How does a small binding domain take hold of a surface that mixes aromatic rings with charged side chains? Rings favor burial, while charges give up their water reluctantly unless a partner replaces it. That is the problem posed by our target, a PadR family transcriptional regulator from Gemmatimonadales, and our binder is a nanobody. All structures and outcomes here are computed rather than measured, so they may be mistaken.

The target: MPRASRPKSELLKGTLDMLILRSLTVQPMHGYAVATHIERLSAEVLTVEQGSLYPALERLLKRGLVTSRWRETPTGRRARYYTVTAAGRRHLGQEISSFDRVLMAIKAVMRQA

The starting nanobody: QVQLAETGGGLVQPGGARTLSCAASESISKFAQMGWYRQAPGKPRELVAEIDFASSTDYGDSLKGRFTISRDNAANTVNLQMNNLAPEDTALYYCNAQRWSRGREYDYWGQGTQVTVSS

This is the structural model for those sequences.
């Protein structure tokens, strides 16, 4: 079976991680706050579900790109807050550059006609 | 709409142990976190333990070590093991579950199960 180029789904996985890291550079946030932040800033074009968000946060934790601790929310409930690390900030810079390059490549392909 | 059912309450002698269980009418994998809270008469409801989607845990002050929260996905329950119980642990124990979607938080509570530590 000939090897095909990777589908766009690989880009979408890395996009969520990048958006999470970018959101956390503003301040520490719990999962619902991160999702709301992304959705609001994207004018609701992007939606973030629990089922995709929490596995992404765990990947970032395992890689040392974020840390977490339990804190009280403004409403008095306990939630796990995430904080971007120095490694996370460096990784975000690399991911932004890589994303821009891939986006330009995709646009070039899509302009063929 | 989500139903949470606590079991395992009752009378316990000081120093005793007890396991509370919370069964949910939906898969517990759908919740961002689940937890146990308690309320003694005349006191505010207080955190006992929380467990999130990734099995990270948090405990109320001075309860870690005596109390252990765990998730059982196969049984679809969240359990609270309580050891070395004392009269100050007497309370109504509530199961809680939280989830969110599209700018809304959903917060579900059980009816509670009484734990009474008697002399």
């Amino acid at each position: 079976m000939p090897r095909a180029s990777r589908p766009k789904s690989e880009l979408l996985k890395g996009t969520l991680d990048m958006l999470i890291l970018r959101s956390l550079t503003v301040q520490p946030m719990h999962g619902y706050a991160v999702a709301t932040h992304i959705e609001r800033l994207s004018a609701e074009v992007l939606t973030v579900e629990q089922g995709s968000l929490y596995p992404a946060l765990e990947r970032l934790l395992k890689r040392g790109l974020v840390t977490s601790r339990w804190r009280e929310t403004p409403t008095g409930r306990r939630a796990r807050y995430y904080t971007v690390t120095a490694a996370g900030r460096r990784h975000l810079g690399q991911e932004i550059s890589s994303f821009d390059r891939v986006l330009m490549a995709i646009k070039a392909v899509m302009r063929q006609a | 709409q989500v139903q949470l059912a606590e079991t395992g309450g009752g009378l316990v002698q000081p120093g005793g142990a007890r396991t509370l269980s919370c069964a949910a009418s939906e898969s517990i994998s759908k919740f961002a976190q689940m937890g146990w809270y308690r309320q003694a008469p005349g006191k505010p409801r207080e955190l006992v333990a929380e467990i999130d989607f990734a099995s990270s845990t948090d405990y109320g002050d001075s309860l870690k070590g005596r109390f252990t929260i765990s998730r059982d996905n196969a049984a679809n329950t969240v359990n609270l093991q309580m050891n070395n119980l004392a009269p100050e642990d007497t309370a109504l124990y509530y199961c809680n579950a939280q989830r969110w979607s599209r700018g809304r938080e959903y917060d579900y509570w059980g009816q509670g199960t009484q734990v009474t530590v008697s002399s």

We number each chain sequentially, without an antibody scheme. The nanobody's three binding loops, CDR1 to CDR3, meet a helical patch carrying target Y32, Q50 and Y54, and strands carrying target W70, R77, R78 and R80. Each variant makes one swap in the template, meaning the best design so far.

## Position 100 in CDR3

We begin with W100->F, which leaves predicted binding about the same. The tryptophan lies against target G31, Y32, A35, E49, Q50, L53 and Y54. Phenylalanine gives up G31 and a hydrogen bond to Y54, but retains the rest, including a backbone hydrogen bond to target Q50. A smaller ring apparently does most of the job. The template keeps tryptophan.

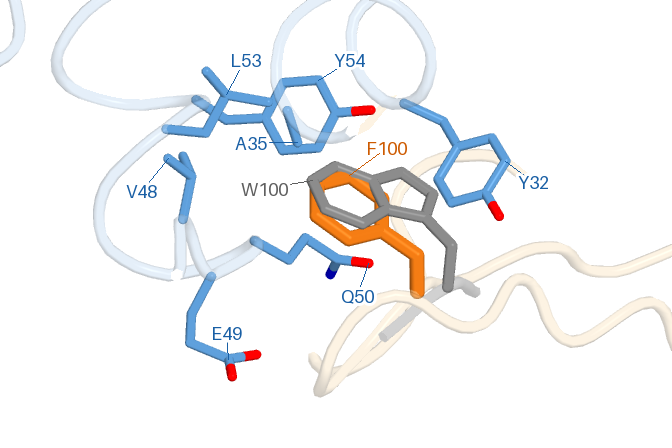
W100->F, with the old side chain gray, the new one orange, and target residues including Y32, Q50 and Y54 blue. The close-ups each come from a single predicted structure, whose polar contacts are dashed; the text goes by what most predictions agree on, which may be fewer bonds.

## Position 32 in CDR1

With A32->P, the modelled interaction is essentially unchanged. Alanine touches target Y54, and proline reaches target Q50 as well, while binder W109 loses contact with target R77. The gain and loss may offset each other, and alanine stays.

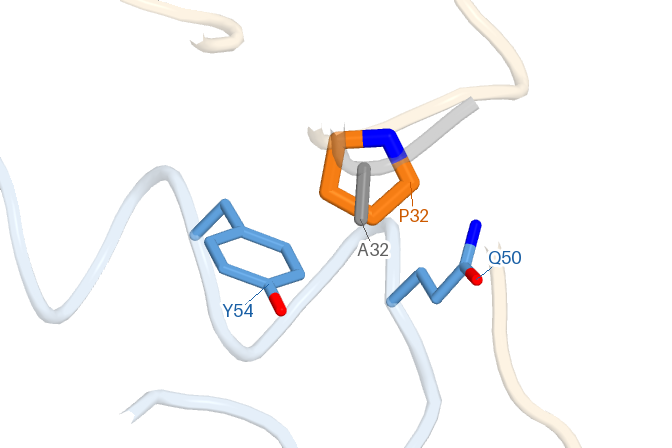
A32->P beside target Q50 and Y54.

## Position 50 in CDR2

E50->Q is predicted to stabilize the complex. Both side chains rest against target W70, but glutamine adds a hydrogen bond to the backbone of target R78. Its amide can donate a hydrogen bond, which a carboxylate cannot, and is easier to remove from water; either could explain the gain. Elsewhere, binder Y37 gains a hydrogen bond to target R77, binder D58 packs against R78, and binder W109 loses its R77 contact. This variant becomes the template.

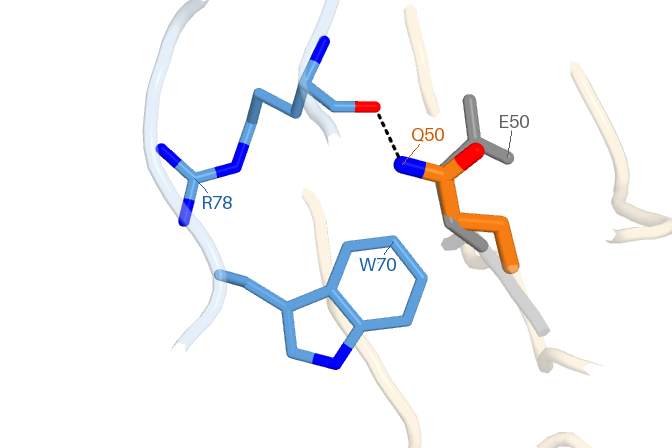
E50->Q with target W70 and R78.

## Position 101 in CDR3

S101->N makes little difference to predicted binding. Serine forms a hydrogen bond to target E49, whereas asparagine only grazes it. That bond seems to be worth little, perhaps because water can replace it. We keep serine.

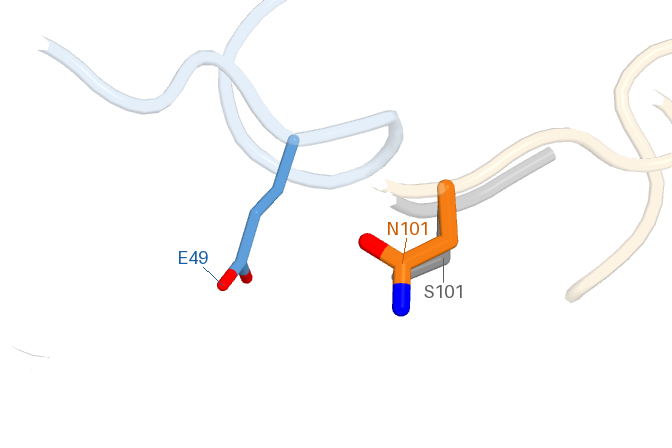
S101->N next to target E49.

## Position 52 in CDR2

The D52->P variant is predicted to bind far worse. Aspartate sits against target W70 and R80 and forms a salt bridge with the arginine. With proline, the nanobody cannot be placed reliably, so we have no new contacts to read. The missing charge and a constrained backbone are both plausible causes. The template is unchanged.

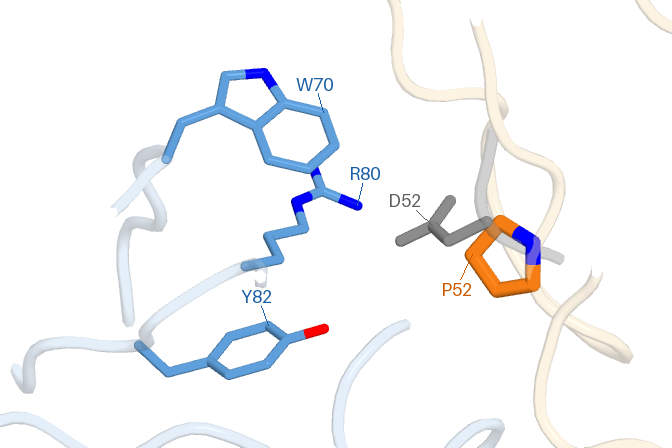
D52->P among target W70, R80 and Y82.

## Position 58 in CDR2

D58->Q is predicted to destabilize the complex severely. This aspartate lies against target W70 and R78, pairing its charge with the latter. The variant yields no trustworthy binding arrangement, so we can only infer that a longer, neutral amide is a poor substitute in that ion pair. Aspartate stays.

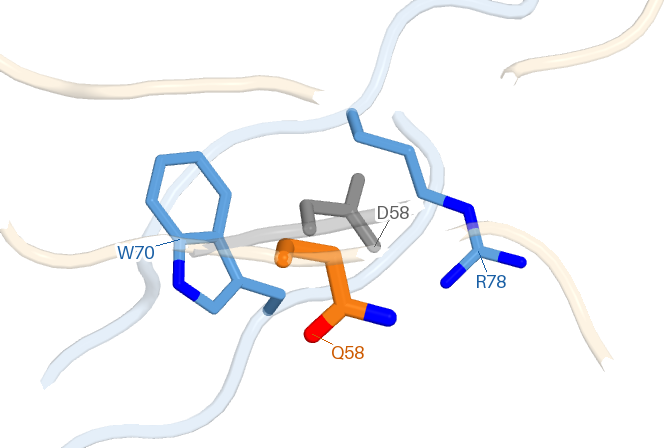
D58->Q with target W70 and R78.

## Position 31 in CDR1

After F31->Y, the modelled interaction is about as strong as before. Either ring merely brushes target Q50, so the added hydroxyl appears to find no partner on the target. Binder W100 loses its contact with target G31 at no evident cost. The swap is not carried forward.

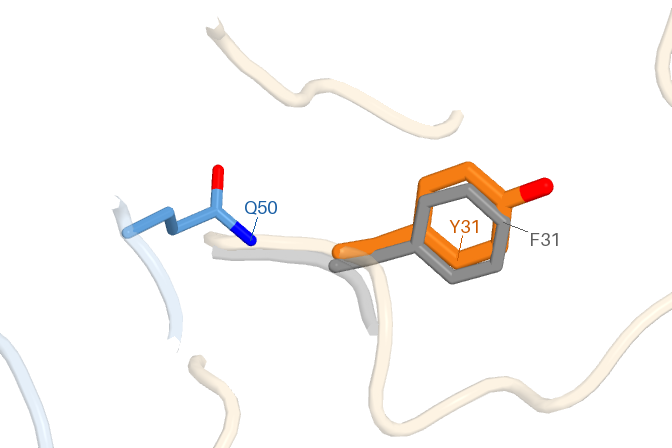
F31->Y near target Q50.

## Position 98 in CDR3

With Q98->F, the modelled interaction gets stronger. Glutamine hardly reaches target R77, while phenylalanine packs against it. An aromatic ring suits both the flat guanidinium group and the carbon chain of arginine, and this contact probably outweighs the loss of the hydrogen bond from binder Y37 to R77. The template now carries E50->Q and Q98->F.

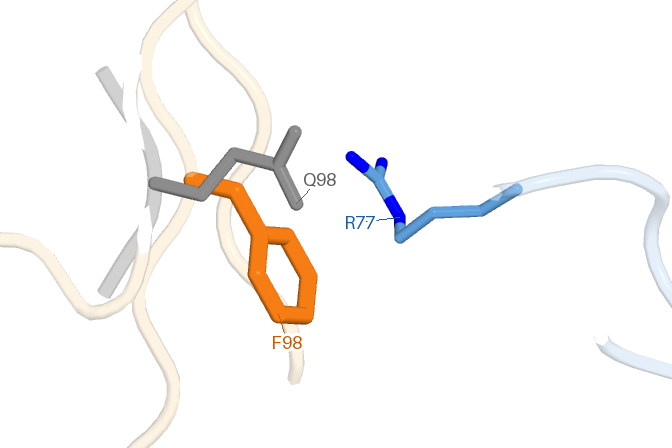
Q98->F beside target R77.

## Position 57 in CDR2

T57->Y is predicted to bind worse. Both residues make the same hydrogen bond from their backbone to target W70, so the contacts do not explain the loss. Threonine remains.

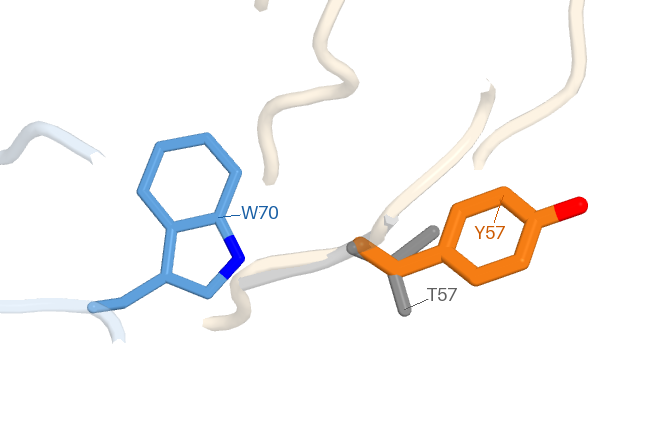
T57->Y alongside target W70.

## Position 58 in CDR2

The modelled interaction gets weaker with D58->L. Leucine packs against target W70 and R78 but cannot form aspartate's salt bridge, and binder S56 loses its hydrogen bond to W70. The penalty is milder than with glutamine, suggesting that nonpolar packing repays part of the lost charge pairing. We keep aspartate.

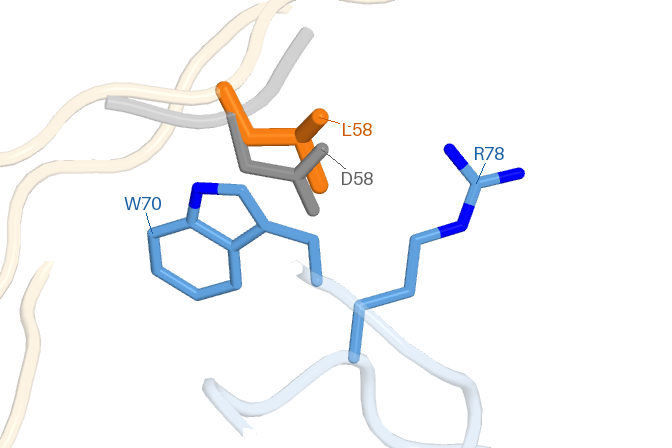
D58->L with target W70 and R78.

## Position 105 in CDR3

E105->P is predicted to destabilize the complex. Proline touches target Y32 just as glutamate does, but binder W100 loses its hydrogen bond to target Y54. Since W100->F loses that bond without penalty, a likelier cause is proline's restriction of the loop backbone. The swap is dropped.

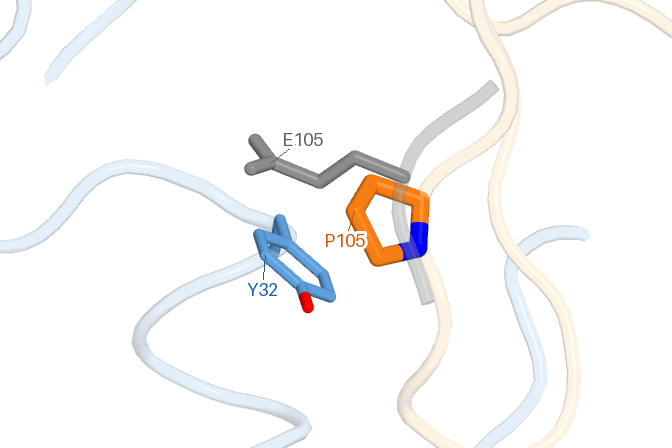
E105->P next to target Y32.

## Position 53 in CDR2

Predicted binding holds steady with F53->L. Phenylalanine contacts target Y54 and E58, while leucine contacts target Y54 and Q50. Two hydrogen bonds disappear, from the binder K30 backbone to target Q50 and from binder W100 to Y54. Keeping a hydrophobic group against Y54 may be enough here. The template retains phenylalanine.

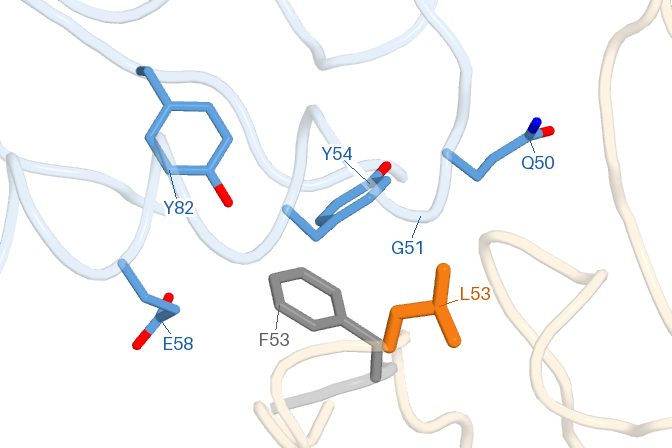
F53->L among target residues including Q50, Y54 and E58.

## Position 32 in CDR1

A32->S is predicted to bind about as well as the template. Serine rests on target Y54 as alanine does, and its hydroxyl adds no new contact. Together with the proline variant, this suggests a position that accepts various compact residues. Alanine stays.

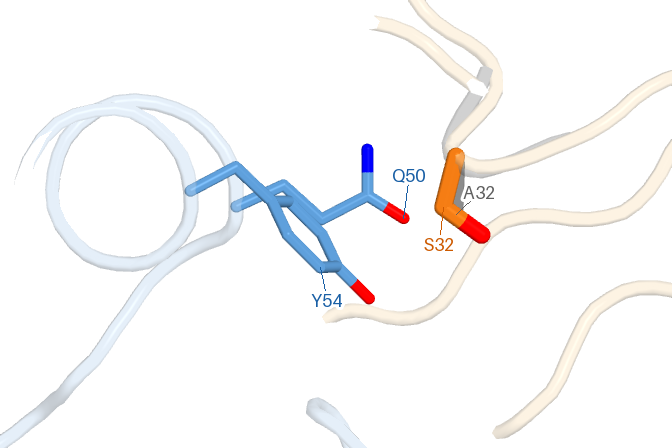
A32->S beside target Q50 and Y54.

## Position 54 in CDR2

A54->G has no appreciable effect on the predicted stability of the complex. Alanine's contact with target E58 fades, leaving glycine just skimming E58 and R80. Meanwhile binder F53 picks up target P55 and binder S56 packs against target W70, which may compensate. We keep alanine.

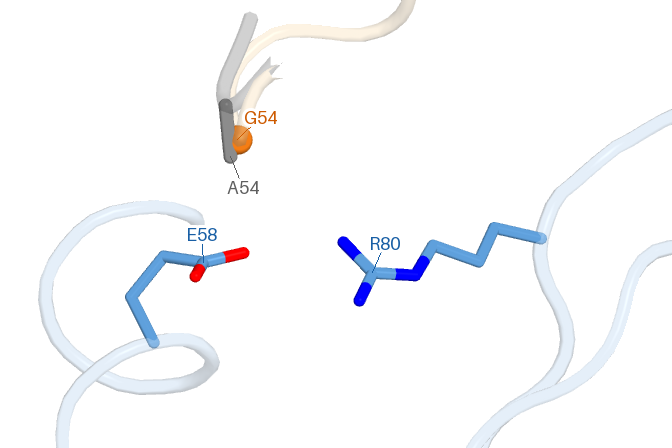
A54->G near target E58 and R80.

## Position 58 in CDR2

With D58->G, the modelled interaction gets much weaker. The salt bridge to target R78 is gone, and almost no contact with target W70 survives. Binder Q50 also loses its hydrogen bond to the R78 backbone, and binder W100 its contact with target G31. Glycine offers neither charge nor packing, which plausibly explains a larger penalty than leucine's. The template stands.

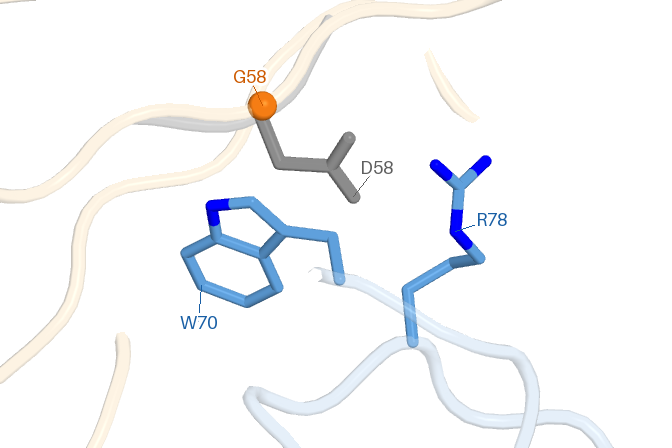
D58->G with target W70 and R78.

## Position 50 in CDR2

Q50->E, which restores the binder's starting residue, is predicted to bind worse. Glutamate still lies against target W70, but the hydrogen bond to the backbone of target R78 disappears. The preference for the amide thus holds with F98 present too, and glutamine stays.

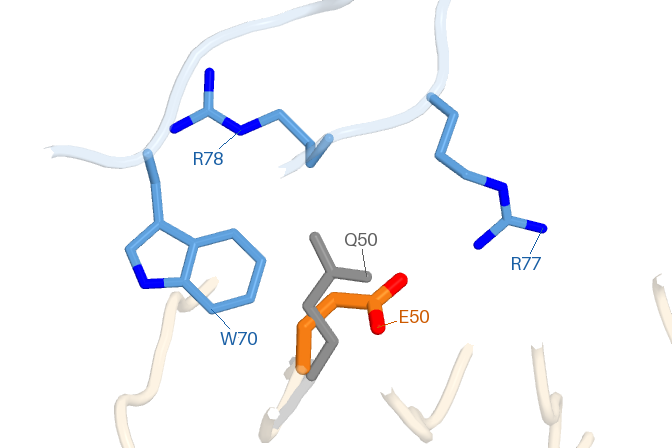
Q50->E with target W70, R77 and R78.

## What this target asks of a binder

The best design overall carries E50->Q and Q98->F. It is predicted to bind far better than the starting nanobody, although confidence in its modelled interface is only moderate.

Its sequence: QVQLAETGGGLVQPGGARTLSCAASESISKFAQMGWYRQAPGKPRELVAQIDFASSTDYGDSLKGRFTISRDNAANTVNLQMNNLAPEDTALYYCNAFRWSRGREYDYWGQGTQVTVSS

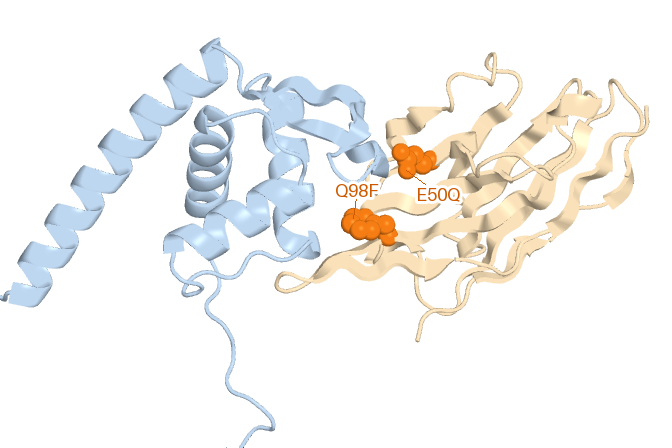
The whole final complex, with the target pale blue, the binder pale orange, and the side chains from E50->Q and Q98->F as orange spheres.

The predictions favor a binder that matches the target's strands residue by residue. They favor aspartate at binder positions 52 and 58, lying against target W70 and pairing with R80 and R78 respectively. The case is firmest at 58, where three different neutral residues all weaken predicted binding; at 52 we have only proline to judge by. Yet nearby arginines do not make an acid the choice everywhere. Binder position 50 does better with an amide that can bond to the target backbone, and position 98 with an aromatic ring against target R77.

On the helical patch, the models place a large aromatic residue at binder position 100 and a hydrophobic one at 53, with some freedom in the choice. Binder positions 31, 32, 54 and 101 tolerate the swaps tried, without benefit. What the predictions advise against is removing either of those aspartates, placing proline at 52 or 105, putting tyrosine at 57, or returning a negative charge to 50.